Q: The target is a Late embryogenesis abundant protein LEA-2 subgroup domain-containing protein from Rosoideae.

Target sequence: MTVFGLTVMKVKTPKAKWGEINVQSLTSVPATPSFDTKFTTQIRIKNTNWGPFKFDAGTATFQYQGAAIGQVAIPKSKAGMRSTKKIDVEVSLNTNALTSSTSLGSDLSSGVLTVTSQVQLKGKVELMLIMKKNKNASMDCTVAFDLSAKNVKSLECK

Starting nanobody, numbered sequentially along the chain: QVQLQESGGGVVGPGGSLRLACAFSGRTDTIAIMAWFRQTPGEERDFVAAILMSSGRTSYGDFVEGRFTITRDNAKNTVNLQMNFLKPEDTADYYCAAPTVDEDGKEDDYWGQGTQVTVSS

Modelled complex:
Amino acid sequence: MTVFGLTVMKVKTPKAKWGEINVQSLTSVPATPSFDTKFTTQIRIKNTNWGPFKFDAGTATFQYQGAAIGQVAIPKSKAGMRSTKKIDVEVSLNTNALTSSTSLGSDLSSGVLTVTSQVQLKGKVELMLIMKKNKNASMDCTVAFDLSAKNVKSLECK
Amino acid sequence: QVQLQESGGGVVGPGGSLRLACAFSGRTDTIAIMAWFRQTPGEERDFVAAILMSSGRTSYGDFVEGRFTITRDNAKNTVNLQMNFLKPEDTADYYCAAPTVDEDGKEDDYWGQGTQVTVSS
């Protein structure tokens, strides 16, 4: 089956991204400074392979200027052949550990706070009864929060 | 080149049955896997069933729950999906598909035009 190994059985890397973010609560106090939010979203794992992508439990992380402000667990699961797996999660972010940040107050005063998020989900793609290959689904997203509207201004994933 | 044509969709009451067919032609000697997918408006395609053309081994989406059966007829170049105990949530456009055989990776997978299945109360 050499043709399969060169074309149809070429294992493709699954992709992950956040879905629509629905803000539950958001508190911004520039003078402190402090930022605290809770929101719901989906991690969406797109698998374009002709076989399932089964992945281990993982952790998605969130940062303000590289400093950690929260994380969320992603359970062990699978994305089926040629499909997108959607997993609902609730995320809590806060800046309590960033007591030395000099830019947080000015960013909060500006009305927009930008955070970054990543995940790496380790797993295997099982091409239907032929082979298994190790693959990582990864995500790198930037979220801009509108602090006055208490909502998401923008979400970009690469 | 491979061409795929679905047929057999229609309207049925809950608990009813339909049999979908996917006729394929062209370079059929290159088809290793045939599969059915479904799509509702505003959602991405869901995997329904697949069959390895060489062995007849099958795989099903979790939501199928034993209600659907994929079969092949190599003499007629068709793959069929028998759908039993249909529910309103099975309402969708159903597509057959096959992966391309392209050494350069330049061809998209083969997809049919789709056939509508409607399960009405």
């Amino acid at each position: 089956m050499t043709v399969f190994g060169l074309t149809v059985m070429k294992v493709k890397t699954p992709k992950a991204k956040w879905g629509e973010i629905n803000v539950q609560s958001l508190t911004s106090v520039p003078a402190t400074p402090s930022f605290d939010t809770k929101f719901t979203t989906q991690i969406r794992i797109k698998n374009t392979n002709w076989g399932p992508f089964k992945f281990d439990a993982g952790t998605a992380t969130f940062q303000y200027q590289g400093a950690a402000i929260g994380q969320v667990a992603i359970p062990k699961s699978k994305a089926g052949m040629r499909s997108t797996k959607k997993i609902d999660v609730e995320v809590s972010l806060n800046t309590n550990a960033l007591t030395s940040s000099t830019s947080l107050g000015s960013d909060l005063s500006s009305g927009v706070l930008t955070v970054t998020s990543q995940v790496q989900l380790k797993g295997k793609v099982e091409l239907m009864l032929i082979m298994k290959k190790n693959k990582n689904a990864s995500m790198d997203c930037t979220v801009a929060f509108d602090l006055s509207a208490k909502n998401v201004k923008s979400l970009e994933c690469k | 080149q491979v061409q795929l044509q679905e047929s057999g969709g229609g309207v049925v009451g809950p608990g009813g049955s339909l049999r979908l067919a996917c006729a394929f032609s062209g370079r059929t000697d290159t088809i290793a896997i045939m599969a059915w997918f479904r799509q509702t408006p505003g959602e991405e395609r869901d995997f329904v069933a697949a069959i390895l053309m060489s062995s007849g081994r099958t795989s099903y989406g979790d939501f199928v729950e034993g209600r659907f059966t994929i079969t092949r007829d190599n003499a007629k170049n068709t793959v069929n999906l028998q759908m039993n105990f249909l529910k309103p949530e099975d309402t969708a456009d159903y597509y057959c598909a096959a992966p391309t055989v392209d050494e350069d990776g330049k061809e998209d997978d083969y997809w049919g035009q789709g056939t509508q299945v409607t399960v009405s109360s």

A: All structures and binding effects discussed here are computed predictions, not measurements.

Q: Trial 1 changes the binder's Arg57 to Leu in CDR2 and Pro99 to His in CDR3. What happens?

A: Predicted binding is stronger, and this becomes the baseline. His99 keeps proline's contact with target Trp50, adds a hydrogen bond to it and reaches target Met9. Leu57 gives up arginine's contact with target Leu129 and only grazes Met128. The binder also repositions, so the gain cannot be assigned to either substitution alone.

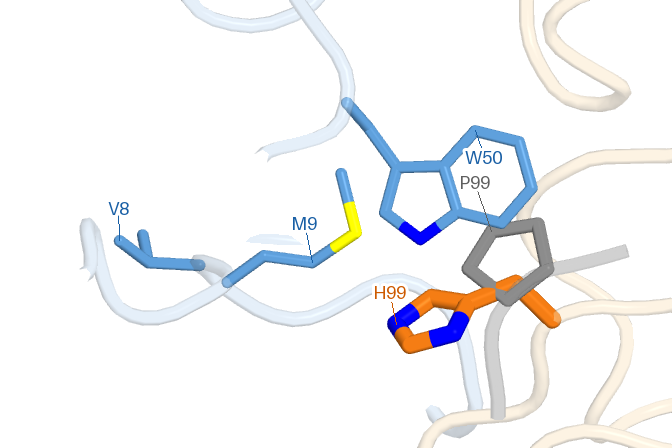
Pro99 to His, with the old side chain gray, the new one orange, and target Val8, Met9 and Trp50 blue. The close-ups each come from a single predicted structure, whose polar contacts are dashed; only those that persist from model to model count as bonds in the text.

Q: What about trial 2, Ser54 to Met in CDR2 with His99 to Val?

A: The modelled interaction gets much weaker, so the baseline stands. Val99 still meets target Trp50, but its side chain cannot hydrogen bond and no longer reaches Met9. In the altered pose, Met54 finds target Thr2 and Val3, apparently without compensating.

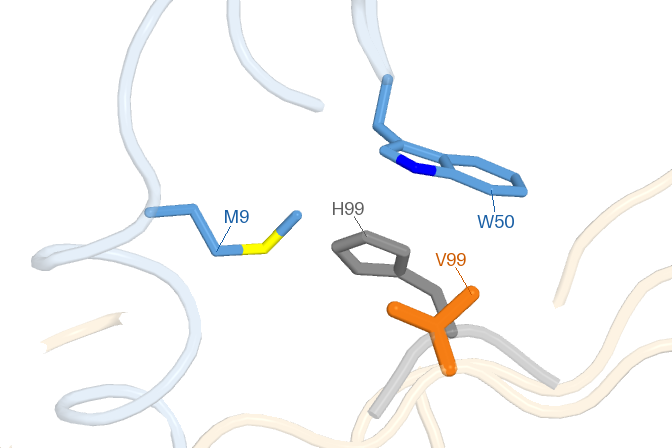
His99 to Val, beside target Met9 and Trp50.

Q: Trial 3 pairs Ser55 to Gly with Ser59 to Glu, both in CDR2. How do they fare?

A: They are predicted to be harmless, but bring no gain and are not kept. Glu59 rests against target Met81 and Met128, which the shorter serine only brushes. Binder position 55 has no stable target contact either way.

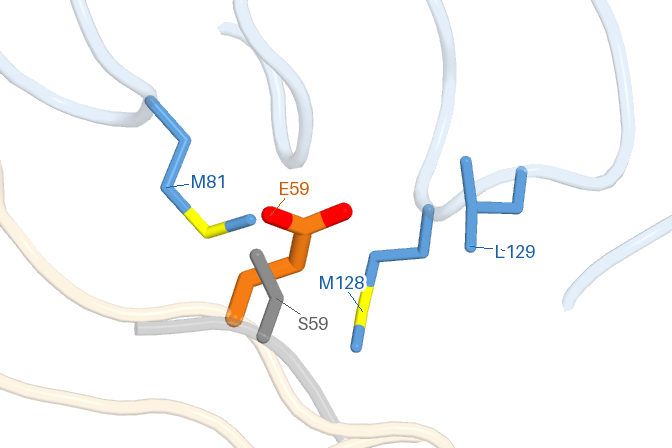
Ser59 to Glu, with target Met81, Met128 and Leu129.

Q: Trial 4 combines Asp29 to Asn in CDR1, Leu52 to Trp in CDR2, and Val101 to Ser and Glu107 to Met in CDR3. What is the result?

A: This design is predicted to bind more weakly and is dropped. Despite its size, Trp52 holds target Met128 but loses Ile130. Met107 lies against target Val8 and Met9, without glutamate's hydrogen bond to the Lys10 backbone. Ser101 is as peripheral as the valine, and Asn29 is off the interface. The binder also moves, leaving no single clear cause.

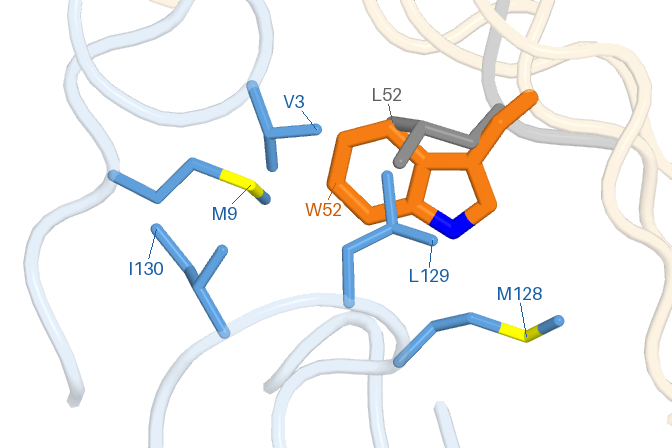
Leu52 to Trp, among target Val3, Met9, Met128, Leu129 and Ile130.

Q: And trial 5, Leu52 to Arg with Ser59 to Glu?

A: The pair is predicted to diminish binding, so the baseline is unchanged. Arg52 preserves leucine's contacts with target Met128 and Ile130, while Glu59 hydrogen bonds to the target backbone at Met128 and Leu129. These contacts look favorable and do not explain the result.

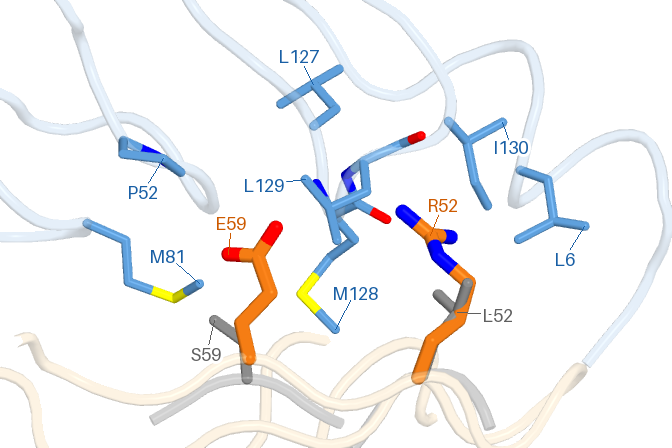
Leu52 to Arg and Ser59 to Glu, near target Met81, Met128, Leu129 and Ile130.

Q: Trial 6 makes His99 to Leu and Glu107 to Gln. What follows?

A: Predicted binding is weaker, and neither is kept. Gln107 reproduces glutamate's contacts with target Met9 and the Lys10 backbone. Leu99, like valine earlier, touches target Trp50 but loses the hydrogen bond and the Met9 contact. That suggests position 99 is responsible, although the binder resettles and its Asp109 now bonds to Trp50.

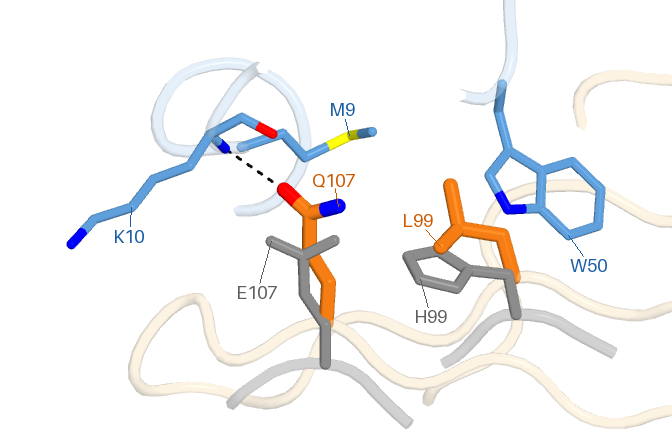
His99 to Leu and Glu107 to Gln, with target Met9, Lys10 and Trp50.

Q: What do Leu57 to Tyr and Thr58 to Ile do in CDR2 in trial 7?

A: Predicted binding is about the same, and the baseline stays. The larger Tyr57 reaches target Met128 and Leu129, where leucine only skims Met128. Binder position 58 remains out of contact. Extra surface at position 57 seems to buy little.

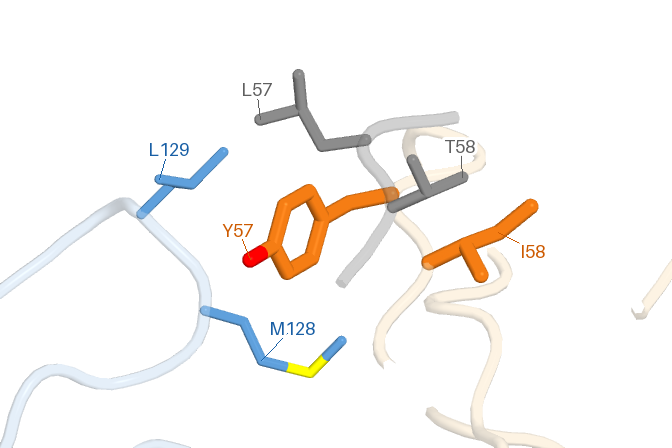
Leu57 to Tyr and Thr58 to Ile, with target Met128 and Leu129.

Q: Trial 8 tries Ile33 to Leu in CDR1 and Gly105 to Tyr in CDR3. How does that go?

A: The modelled interaction gets weaker, so both are set aside. Leu33 retains isoleucine's contacts with target Met9 and Trp50 but loses Met128. Tyr105 adds a contact with target Val8 where glycine has none. The lost nonpolar contact may matter, but neither substitution is tested alone.

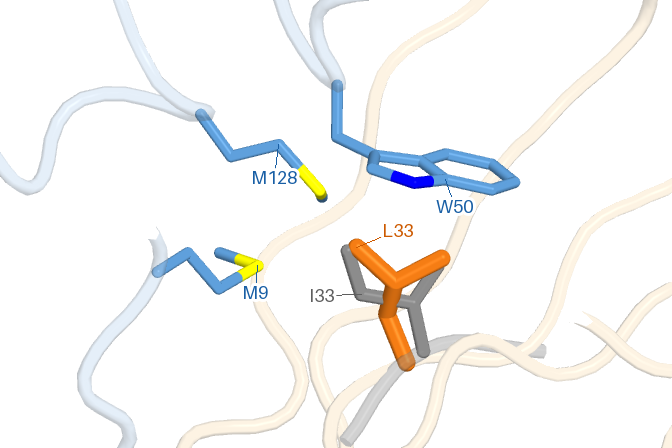
Ile33 to Leu, beside target Met9, Trp50 and Met128.

Q: And Leu52 to Val with Asp102 to Asn in CDR3, in trial 9?

A: These are predicted to be harmless, with no gain, and are not carried forward. Val52 stays on target Met128 and trades Ile130 for Leu6, plausibly an even exchange of nonpolar contacts. Neither residue at binder position 102 engages the target steadily.

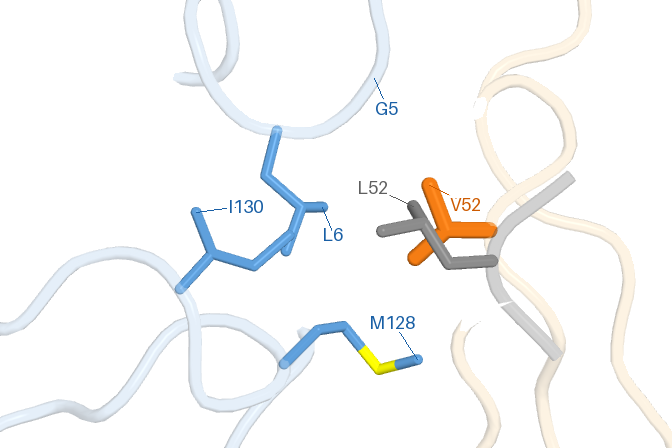
Leu52 to Val, with target Gly5, Leu6, Met128 and Ile130.

Q: Trial 10 combines Thr28 to Ile in CDR1, Ile33 to Leu, Leu52 to Arg and His99 to Pro. What happens?

A: The design is predicted to bind much more tightly and becomes the baseline. The binder sits differently, with Leu33 leaving target Met9 and nestling among Trp50, Met81, Met128 and Leu129. Arg52 lies along target Leu129 and Ile130 and hydrogen bonds to the Met128 backbone, a role suited to its long aliphatic stem and polar tip. Pro99 loses histidine's hydrogen bond but keeps target Met9 and Trp50 and adds Met128. Position 28 stays out of contact, while binder Phe47 gains a backbone hydrogen bond to target Ser83.

Leu33 and Arg52 each appear earlier in designs with weaker predicted binding, so their value probably depends on this combination and its pose.

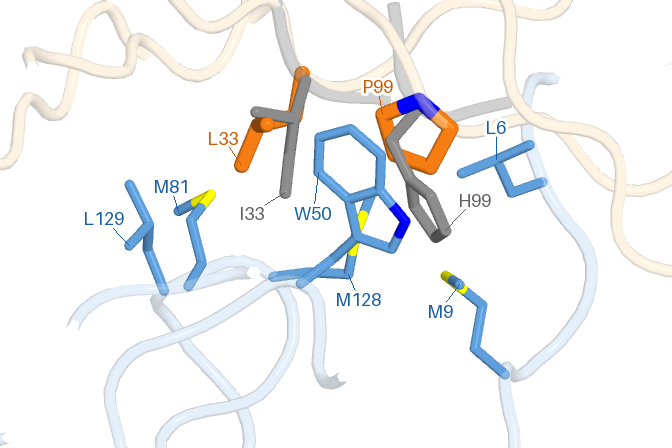
Ile33 to Leu and His99 to Pro, with the old binder overlaid on the new pose, near target Trp50, Met81, Met128 and Leu129.

Q: Trial 11 makes Asp29 to Asn, Arg52 to Phe, Ser59 to Tyr and, in CDR3, Thr100 to Phe. What is the effect?

A: The set is predicted to be very harmful and is discarded. Phe52 touches target Met128 but cannot supply arginine's hydrogen bond, and it loses Leu129 and Ile130. Tyr59 adds target Pro52 and Met81, yet binder Leu33 parts from Met81 and Leu129. Asn29 and Phe100 make no stable contact. Losing the arginine is a plausible cause, though it is not isolated.

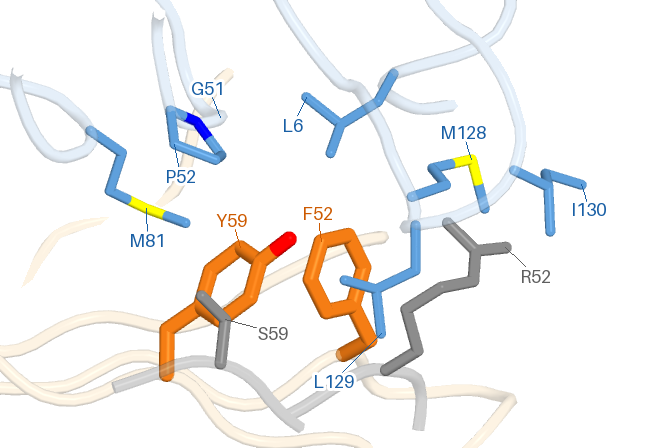
Arg52 to Phe and Ser59 to Tyr, near target Pro52, Met81, Met128, Leu129 and Ile130.

Q: What about trial 12, Ser59 to Glu with Thr100 to Phe?

A: Together they are predicted to boost binding, and both enter the baseline. Glu59 keeps serine's contact with target Leu129, adds Pro52 and forms a salt bridge with Lys78. Phe100 has no stable target contact, and binder Asp109 loses its salt bridge to target Arg82. The new charge pair is the likeliest benefit. Glu59 does not form it in the earlier pose, which may be why trials 3 and 5 show no gain.

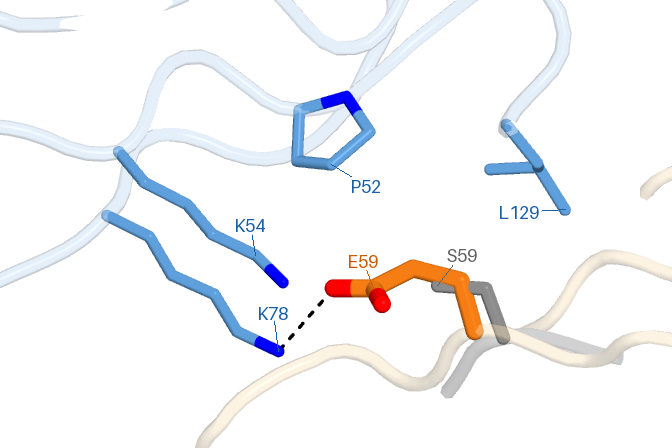
Ser59 to Glu, with target Pro52, Lys54, Lys78 and Leu129.

Q: Trial 13 changes Ala35 to Leu in CDR1 and Ala97 to Tyr in CDR3. How does it fare?

A: Predicted binding is far weaker, so the alanines stay. Both lightly touch target Trp50, and Ala35 also brushes Met81. The variant cannot be placed reliably on the target, so its contacts are unknown. One possibility is that larger side chains crowd the space around Trp50.

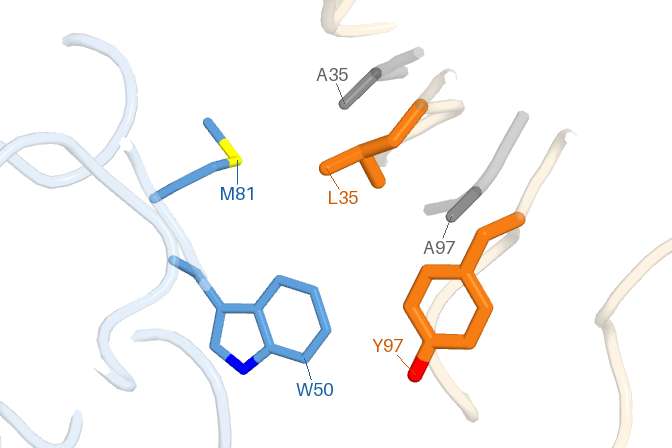
Ala35 to Leu and Ala97 to Tyr, with target Trp50 and Met81.

Q: In trial 14, what comes of Leu33 to Ile and Arg52 to Leu?

A: The modelled interaction gets much weaker, and the baseline holds. Ile33 keeps target Met81 and Met128 but loses Trp50 and Leu129. Leu52 lacks the backbone hydrogen bond and only grazes the target. As the binder moves, its Glu59 also separates from target Lys78. This suggests that Leu33, Arg52 or both support the wider arrangement.

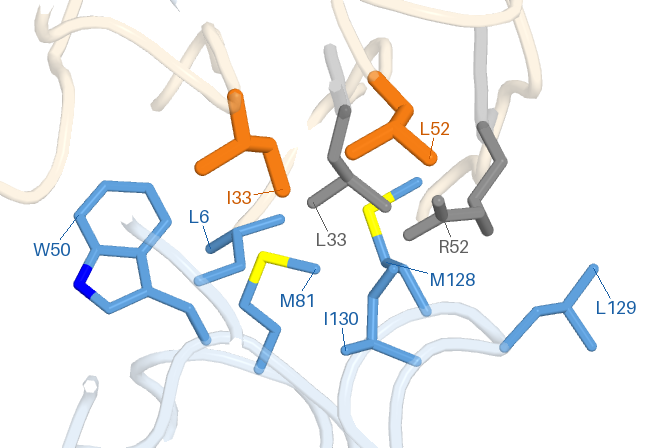
Leu33 to Ile and Arg52 to Leu, among target Trp50, Met81, Met128, Leu129 and Ile130.

Q: And trial 15, Leu33 to Asn with Glu59 to Lys?

A: This variant is predicted to bind far more weakly and is dropped. The binder reorients, and polar Asn33 keeps none of leucine's hydrophobic contacts. Lys59 loses the salt bridge and merely skims target Met128 and Leu129. Poorer nonpolar packing and repulsion from target Lys78 could both contribute.

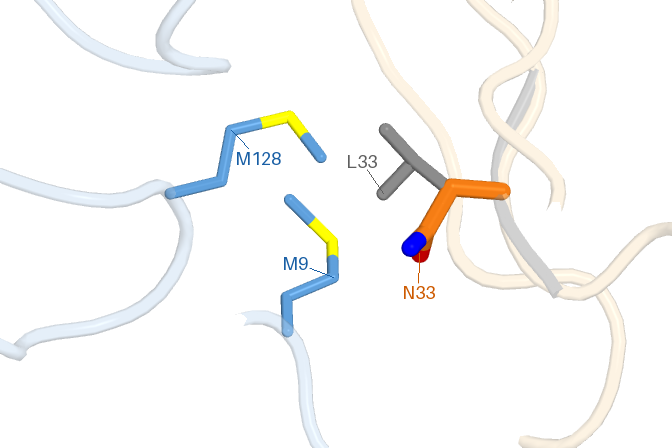
Leu33 to Asn, with the old binder overlaid on the new pose, and target Met9 and Met128.

Q: Trial 16 uses Leu33 to Tyr and Glu59 to Gln. What do they do?

A: They are predicted to diminish binding greatly, and neither is kept. In a changed pose, Tyr33 contacts target Met128 and Leu129 but not Trp50 or Met81, so the ring may fit this patch poorly. Gln59 has roughly glutamate's shape without its charge, and retains target Leu129 while losing Pro52 and the Lys78 salt bridge.

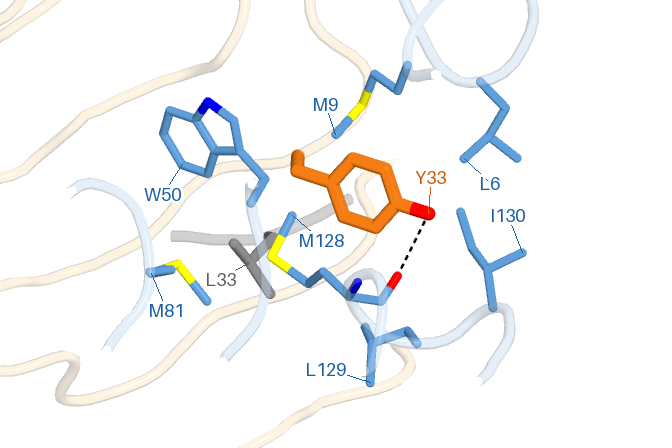
Leu33 to Tyr, near target Trp50, Met81, Met128 and Leu129.

Q: Trial 17 pairs Glu59 to Tyr with Gly105 to Ser. What is the outcome?

A: Predicted binding is much weaker, leaving the baseline in place. Tyr59 still touches target Pro52, Lys78 and Leu129 but cannot form a salt bridge, which suggests that charge matters beyond simple contact. Other losses may contribute: Ser105 lacks glycine's faint contact with target Thr7, binder Tyr60 loses its backbone hydrogen bond to Lys78, and binder Glu107 loses its salt bridge to target Lys12.

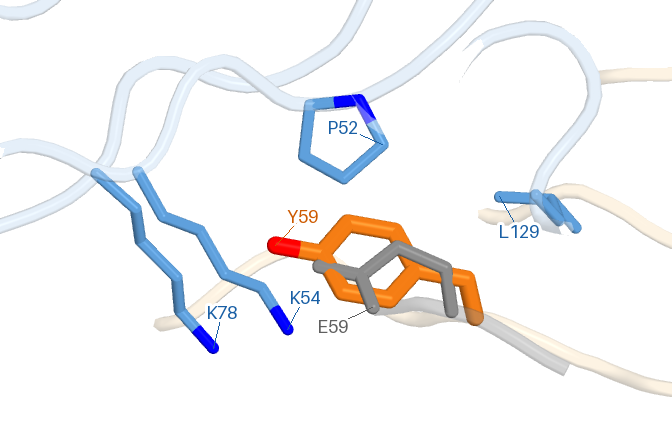
Glu59 to Tyr, with target Pro52, Lys54, Lys78 and Leu129.

Q: Which design is best overall?

A: The trial 12 design, which is predicted to bind much more tightly than the start and has a confidently modelled interface. It carries Thr28 to Ile, Ile33 to Leu, Leu52 to Arg, Arg57 to Leu, Ser59 to Glu and Thr100 to Phe.

Final sequence: QVQLQESGGGVVGPGGSLRLACAFSGRIDTIALMAWFRQTPGEERDFVAAIRMSSGLTEYGDFVEGRFTITRDNAKNTVNLQMNFLKPEDTADYYCAAPFVDEDGKEDDYWGQGTQVTVSS

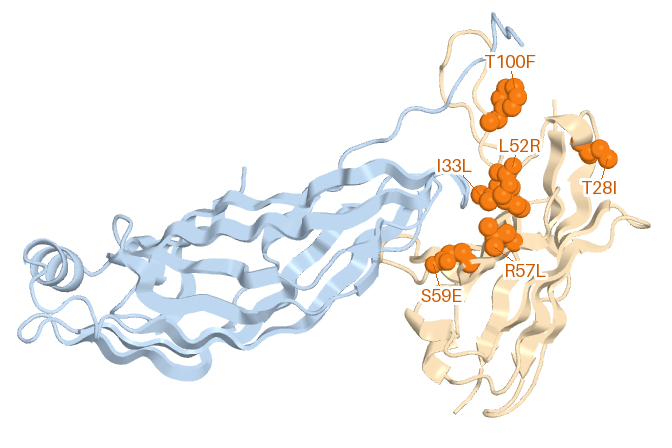
The final complex, with the target pale blue, the binder pale orange and side chains that differ from the start as orange spheres.

Q: What does this target want from a binder?

A: The predictions favor close nonpolar cover of target Trp50, Met81, Met128 and Leu129. Leucine at binder position 33 spans that patch, supported by Pro99 and the framework aromatics Phe37, Phe47 and Trp111. At binder position 52 they favor arginine, which combines packing with a hydrogen bond to the target backbone, and at 59 a glutamate that can reach target Lys78. Binder Asp62 and Glu107 pair with basic target residues too.

In this pose, the predictions argue against isoleucine, asparagine or tyrosine at 33, purely hydrophobic residues at 52, removing or reversing the charge at 59, and enlarging Ala35 and Ala97 together. These preferences are inferred from combined substitutions, so what the predictions favor is Leu33, Arg52, Glu59 and Pro99 as a set.